# Editing a minibinder against a BlaI/MecI/CopY family regulator

The target was a BlaI/MecI/CopY family transcriptional regulator from Bacteroidales.

Target sequence: MNKKNQSLTRTELHMMNLLWEKGTASVQQLHDELPEPKPPYTTTLSVMQVLTKKGIVTFDKEGRTNIYRPLLNREDYLDSFVDDAKENLFGGSIVNLFSFFAKREKLSKEEMQAILKEMEDDPLPTSPRGGDR

Starting binder: QNPFSFGFSADEIFFNIILYLIRRAKSRSKSGKLIRSLIERAKKVIERIPDPEAKAIATRQLEKILKEQ

Predicted starting complex, target first:
């Protein structure tokens, strides 16, 4: 499991969702897909430059155009997000994380039990590659 | 870096947790009841997200999961 934490701003996450859907895209293609009202093109370009500097995306040139692709996939982003929340807000306790969530969302006892059972099979992110696999 | 320091609301955080649970349940379990329950909760959380850009992001993420079998 890749534990590399790649924090994204809200705007960066929106761009990543578009890129994950398209697979590869130029800045213009991503900008065209943004909902109205659109930011200026130069703002979209700057976001992609920041994501490149963060190592979250990369690009290959086709002529004068940069064609971007993700280096961070959506599944790894979500894993990192949950791990970060667990470690930084709940003392490394997955049970505390989901208990807080369950209280706030008013989950039924059955829902909470199902969630906790699902998490019991999770290999710890730091689980050694030993015979457990 | 803490992703919460970039302006994510509590509802945005909970939506990402729900997405994590949905993807995990789909990959590790055959419990359709849990997955359906999580999808319904994701829809409710989306409605509470105040920022339109964040709501649009969450909506697209959920739509993608609904298309995946």
């Amino acid at each position: 499991m890749n534990k590399k934490n790649q924090s994204l701003t809200r705007t960066e996450l929106h761009m990543m969702n578009l890129l994950w859907e398209k697979g590869t895209a130029s800045v213009q293609q991503l900008h065209d897909e943004l909902p109205e009202p659109k930011p200026p093109y130069t703002t979209t370009l700057s976001v992609m430059q920041v994501l490149t500097k963060k190592g979250i995306v990369t690009f290959d040139k086709e002529g004068r155009t940069n064609i971007y692709r993700p280096l961070l996939n959506r599944e790894d982003y979500l894993d990192s997000f949950v791990d970060d929340a667990k470690e930084n807000l709940f003392g490394g306790s997955i049970v505390n994380l989901f208990s807080f969530f369950a209280k706030r969302e008013k989950l039924s006892k059955e829902e909470m039990q199902a969630i906790l059972k699902e998490m019991e099979d999770d290999p710890l992110p730091t689980s050694p590659r030993g015979g457990d696999r | 870096q803490n992703p919460f320091s970039f302006g994510f609301s509590a509802d945005e955080i909970f939506f990402n947790i729900i997405l994590y649970l949905i993807r995990r349940a789909k990959s590790r379990s055959k419990s359709g009841k849990l997955i359906r329950s999580l999808i319904e909760r994701a829809k409710k959380v989306i409605e509470r997200i105040p920022d339109p850009e964040a709501k649009a992001i969450a909506t697209r993420q959920l739509e993608k999961i609904l298309k995946e079998q």

All structures and binding outcomes here are computational predictions, not assay results.

## Binder helices 1 and 3

The first mutant, L21E, was predicted to bind more loosely than the starting design. Binder L21, in helix 1, had nestled against target F98, I115 and M119, whereas the glutamate version could not be placed on the target with confidence. Burying a charge among such greasy side chains was probably too costly, and leucine stayed.

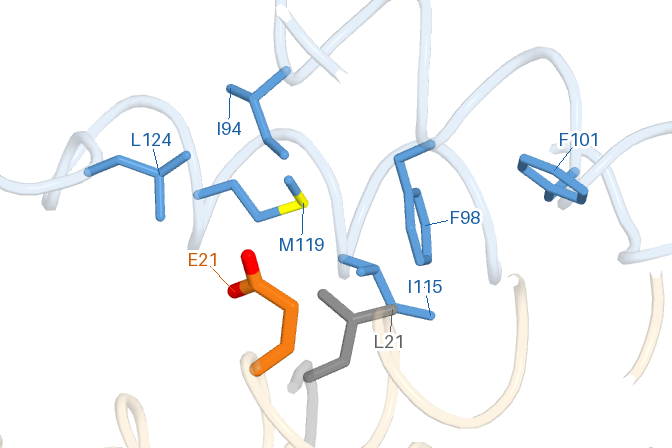
L21E near target F98, I115 and M119, with the old side chain gray, the new one orange and target residues blue. In every panel, a dashed line is a polar contact in that particular model; some don't hold up in repeat predictions, and the text doesn't count them.

The computed effect of E53D, in helix 3, was neutral. Glutamate had rested against target H14, while the shorter aspartate met target P35. That looked like an even trade, and the edit was not kept.

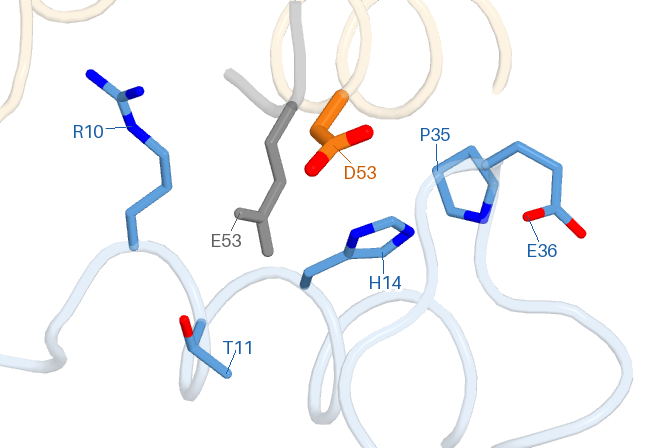
E53D beside target H14 and P35.

P3I with I57L made no real difference to predicted binding. In the N-terminal loop, proline had lacked a steady partner, and isoleucine only grazed target S7 and D84. In helix 3, leucine kept the contact with target H14 and added L13 and N17. The wider footprint brought no evident benefit, so the starting design stood.

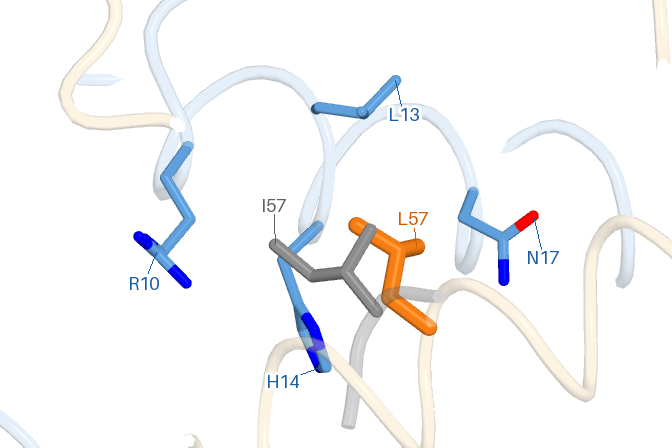
I57L among target L13, H14 and N17.

## Around target F101 and E105

F14R with R24H, both in helix 1, was binding-neutral in the model. Arginine lay against target F101 and R104 as phenylalanine had, though it brought a like charge close to R104. Binder R24 had touched target E118 and M119, hydrogen-bonded to the E118 backbone and formed a salt bridge with D122; histidine merely brushed D122. The contacts did not clearly explain why this cost so little. Neither edit was kept.

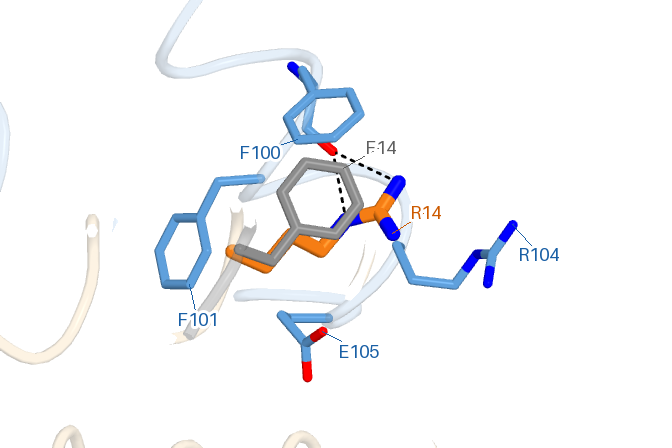
F14R next to target F101, R104 and E105.

Following I18Y, the modelled complex was far more stable than with the starting design. Isoleucine, in helix 1, had touched only target F101. Tyrosine kept that contact and also reached target E105, lying against it and forming a hydrogen bond. An aromatic ring with a polar tip plausibly suited a spot where a phenylalanine adjoins a glutamate. This mutant became the best design so far.

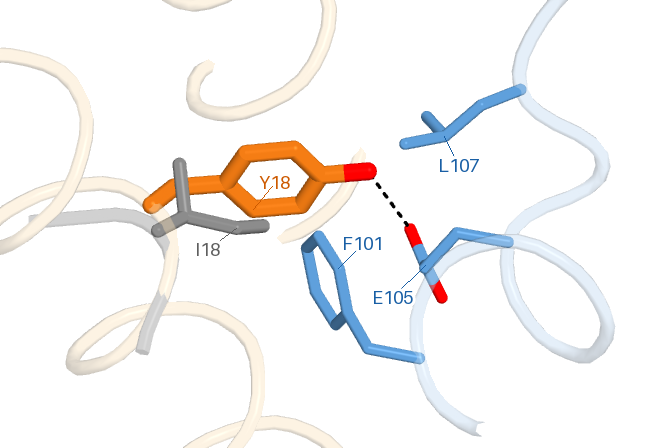
I18Y with target F101, E105 and L107.

Together, P3I, Y18H, R23L and Q61M were predicted to make the binder neither tighter nor looser than the best design so far. Histidine lost the hydrogen bond but still touched target F101 and E105, hinting that a ring spanning both mattered more than the bond, although the other edits could have compensated. R23L gave up a salt bridge to target E75, Q61M traded a hydrogen bond to target N17 for contact with R74, and position 3 still just skimmed target L89. None was carried forward.

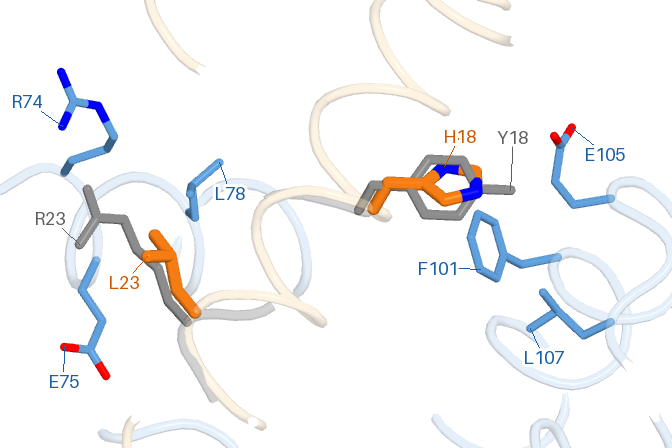
R23L and Y18H with target R74, E75, F101 and E105.

Tried alone on the best design so far, I57L had a neutral effect on predicted binding. Both isomers leaned on target H14 and N17, which seemed indifferent to where the side chain branched. Isoleucine stayed.

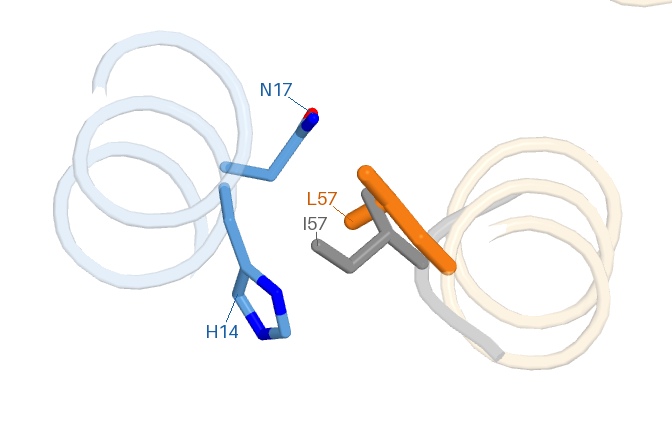
I57L beside target H14 and N17.

Y18L impaired binding in the model. Leucine still met target F101 but lost both the contact and the hydrogen bond with E105. This fitted the other variants at binder position 18: the aliphatic isoleucine and leucine fell short of target E105, while tyrosine and histidine reached it. Tyrosine was retained.

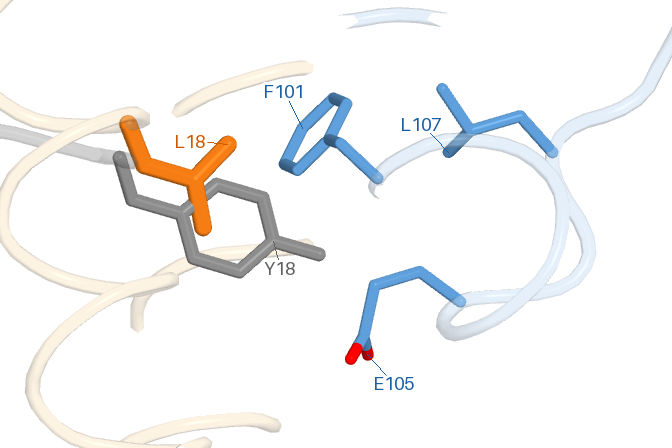
Y18L near target F101, E105 and L107.

## The binder's loops and helix 1

S5L, in the N-terminal loop, was computed to be binding-neutral. Neither serine nor leucine made lasting contact with the target, so the added hydrophobic surface presumably had nothing to cover. The edit was dropped.

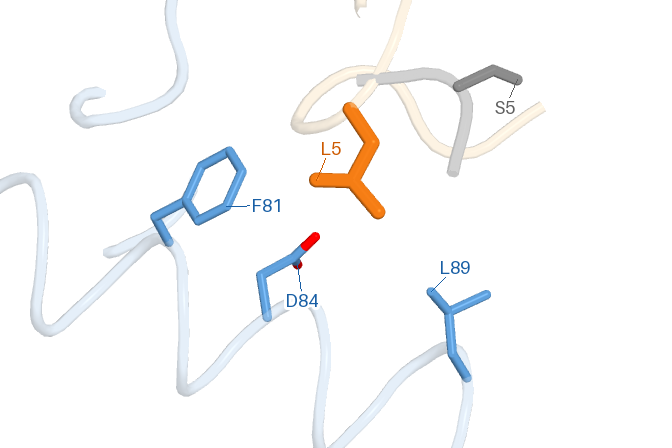
S5L near target F81, D84 and L89, with the old binder superimposed on the new pose.

Following F4Y, F14Y, R24M and K30R, the predicted complex was about as stable as with the best design so far. Binder Y4 kept target L89 but lost F100, and binder Y14 kept target F101 and E105 but lost R104. Methionine stayed against target M119 without arginine's polar links to E118, and K30R also let go of E118. The surviving hydrophobic contacts may have been enough, but none of the edits was adopted.

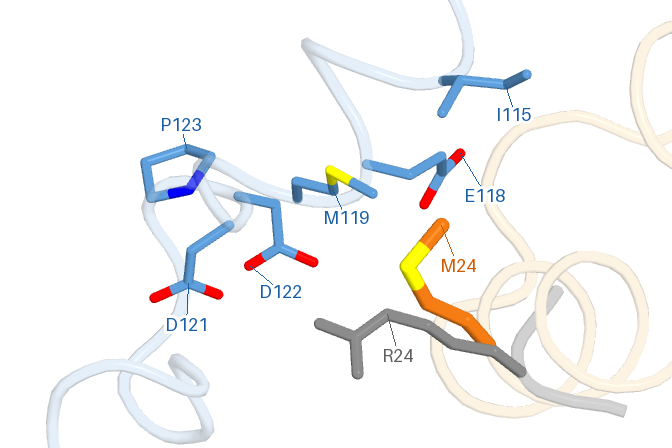
R24M among target E118, M119 and D122.

F14I with D51Y was predicted to make a looser binder. Isoleucine touched target F101, R104 and E105 just as phenylalanine had. In the loop before helix 3, tyrosine lay against target R10 where aspartate had formed a salt bridge. The lost charge pair, the added bulk or the new shape at position 14 could have been responsible, and both edits were discarded.

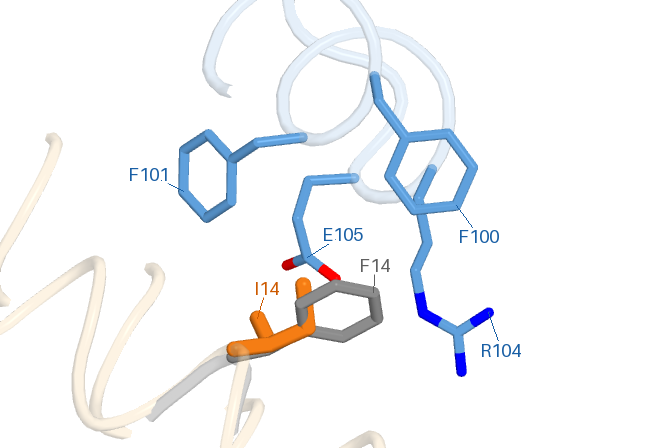
F14I with target F101, R104 and E105.

The modelled effect of D51E was neutral. Glutamate lost the salt bridge to target R10 and found no other steady partner. That suggested the bridge was dispensable, and that its loss alone was unlikely to explain the previous mutant. Aspartate stayed.

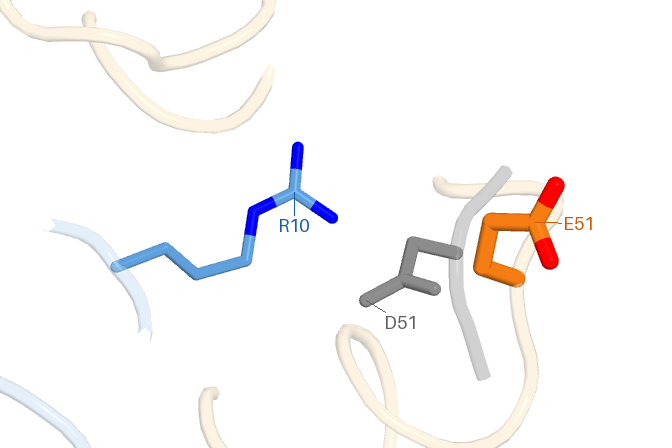
D51E beside target R10.

## Around target L13, H14, E75 and F81

S27K with A54S improved predicted binding. Neither original residue had engaged the target consistently. Lysine, at the end of helix 1, now formed a salt bridge with target E75, and serine in helix 3 hydrogen-bonded to target H14. Each gave a polar target residue a complementary partner, though their contributions could not be separated. Both joined I18Y in the best design so far.

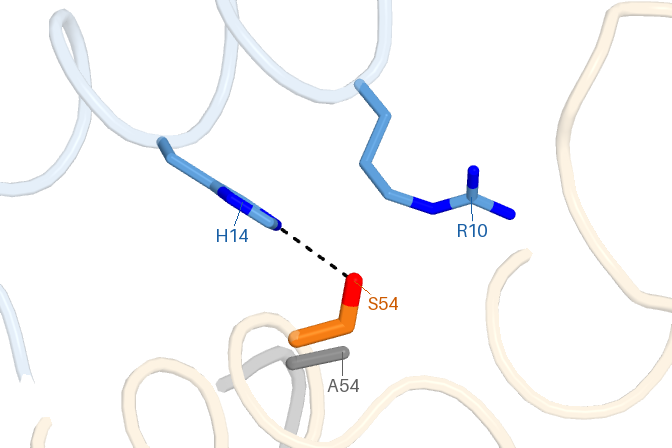
A54S near target R10 and H14.

The combination of N2D, N16L, Q61M and K64Q was a further gain for computed binding. Leucine in helix 1 kept asparagine's contact with target F81 and added L13. Methionine in helix 3 lost glutamine's hydrogen bond to target N17 but stayed against it and also reached L13. Binder position 2 remained unengaged, and position 64 still touched target E21. Better hydrophobic cover for target L13 was a plausible cause, as were the new contacts of binder F6 with target F81, D84 and A85. No single edit could be credited, and all four entered the best design so far.

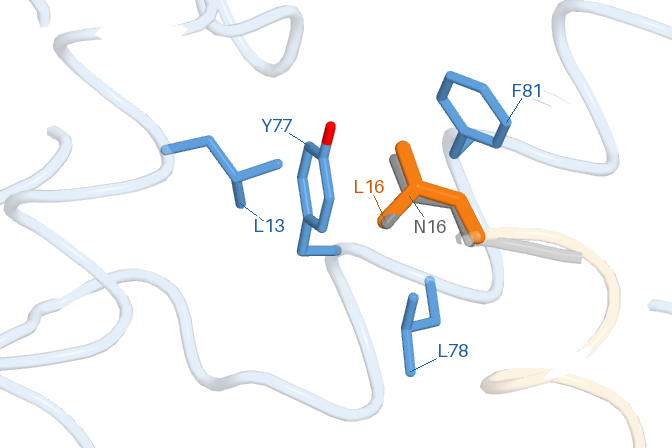
N16L among target L13, Y77, L78 and F81.

Following P3I and F6N, the modelled complex was about equally stable. Asparagine gave up phenylalanine's contacts with target F81, D84 and A85, instead touching L8 and hydrogen-bonding to its backbone. Isoleucine settled onto target A85 and L89, where proline had only grazed L89. The loop seemed to have exchanged one grip for another, and neither edit was kept.

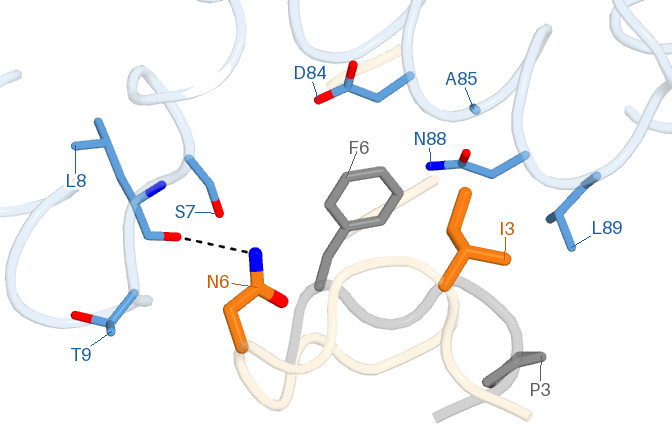
F6N and P3I with target L8, D84, A85 and L89.

## Binder helix 1 against target F98 to M119

F14V left the binder neither tighter nor looser in the prediction. Valine held on to target F101 and E105 but lost F100 and R104, while binder D11 gained a salt bridge to target R104. Position 14 apparently did not need a ring. That made D51Y the likelier culprit in the earlier pairing with F14I, although the background differed. Phenylalanine stayed.

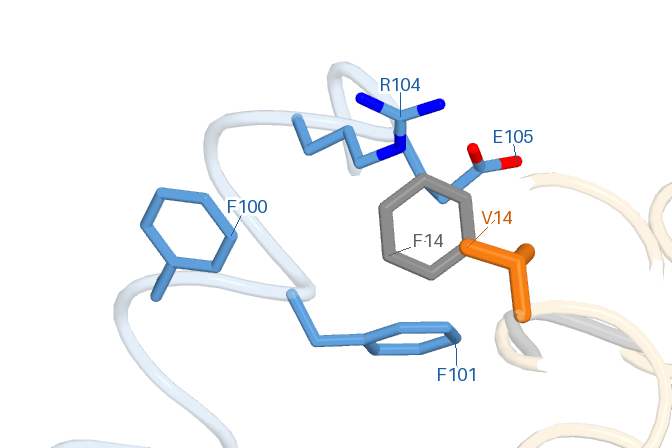
F14V next to target F100, F101, R104 and E105.

The combined effect of L21W, K30G, S37K and I65F on predicted binding was negative. Tryptophan kept leucine's contacts with target F101 and I115 but exchanged F98 for M119, and binder Y20 also lost target F98. Glycine scarcely reached target E118, where lysine had rested. S37K replaced a hydrogen bond to target E111 with simple contact, and position 65 stayed against target R74. Tryptophan may have crowded the hydrophobic patch, but the other edits could equally have contributed. All were discarded.

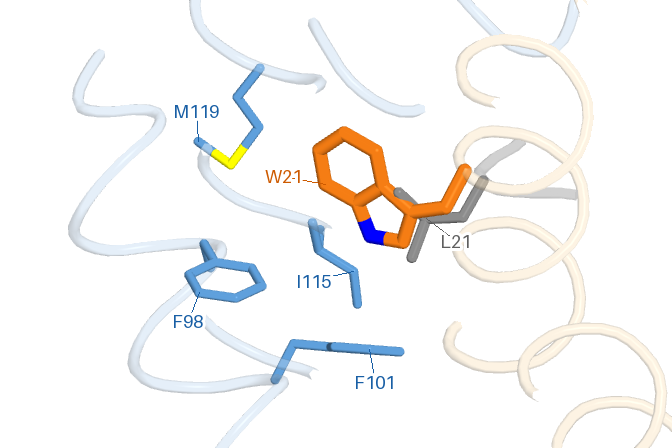
L21W among target F98, F101, I115 and M119.

## The whole interface

The best design overall carried N2D, N16L, I18Y, S27K, A54S, Q61M and K64Q. It was predicted to bind far better than the starting design, with a confidently modelled interface.

Final binder: QDPFSFGFSADEIFFLIYLYLIRRAKKRSKSGKLIRSLIERAKKVIERIPDPESKAIATRMLEQILKEQ

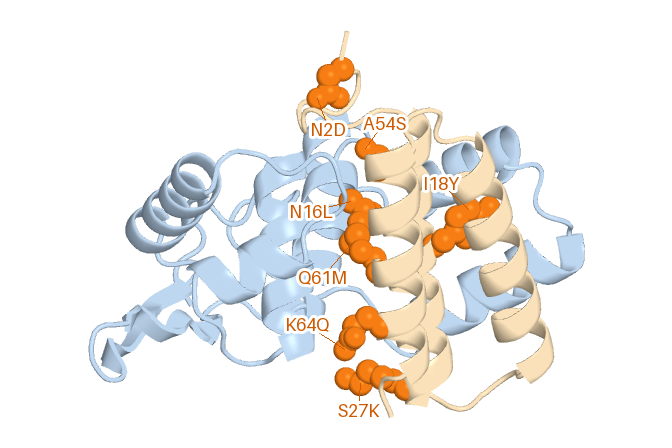
The final complex, with the target pale blue, the binder pale orange and side chains that differ from the start as orange spheres.

The predictions favored a binder that laid a largely hydrophobic helix 1 across target L78, F81, F98, F101, I115 and M119, using binder I13, L16, I17, Y18, L19, Y20 and L21. The clearest preference was at position 18, for a ring able to reach both target F101 and E105, as tyrosine did. Leucine was the best residue tried at position 21. Nonpolar side chains at 16 and 61, both meeting target L13, were favored as part of a group of edits.

Around that core, the models favored complementary polar groups. Lysine at 27 and serine at 54 helped as a pair, while binder R23, R28, R41, R48 and R60 formed salt bridges with acidic target residues. Positions 3, 5, 14, 24, 53 and 57 tolerated substitutions without predicted benefit.

The predictions argued against an acidic residue at 21 and an aliphatic one at 18. More tentatively, since they were tried only alongside other edits, bulky aromatics at 21 and 51 also looked best avoided.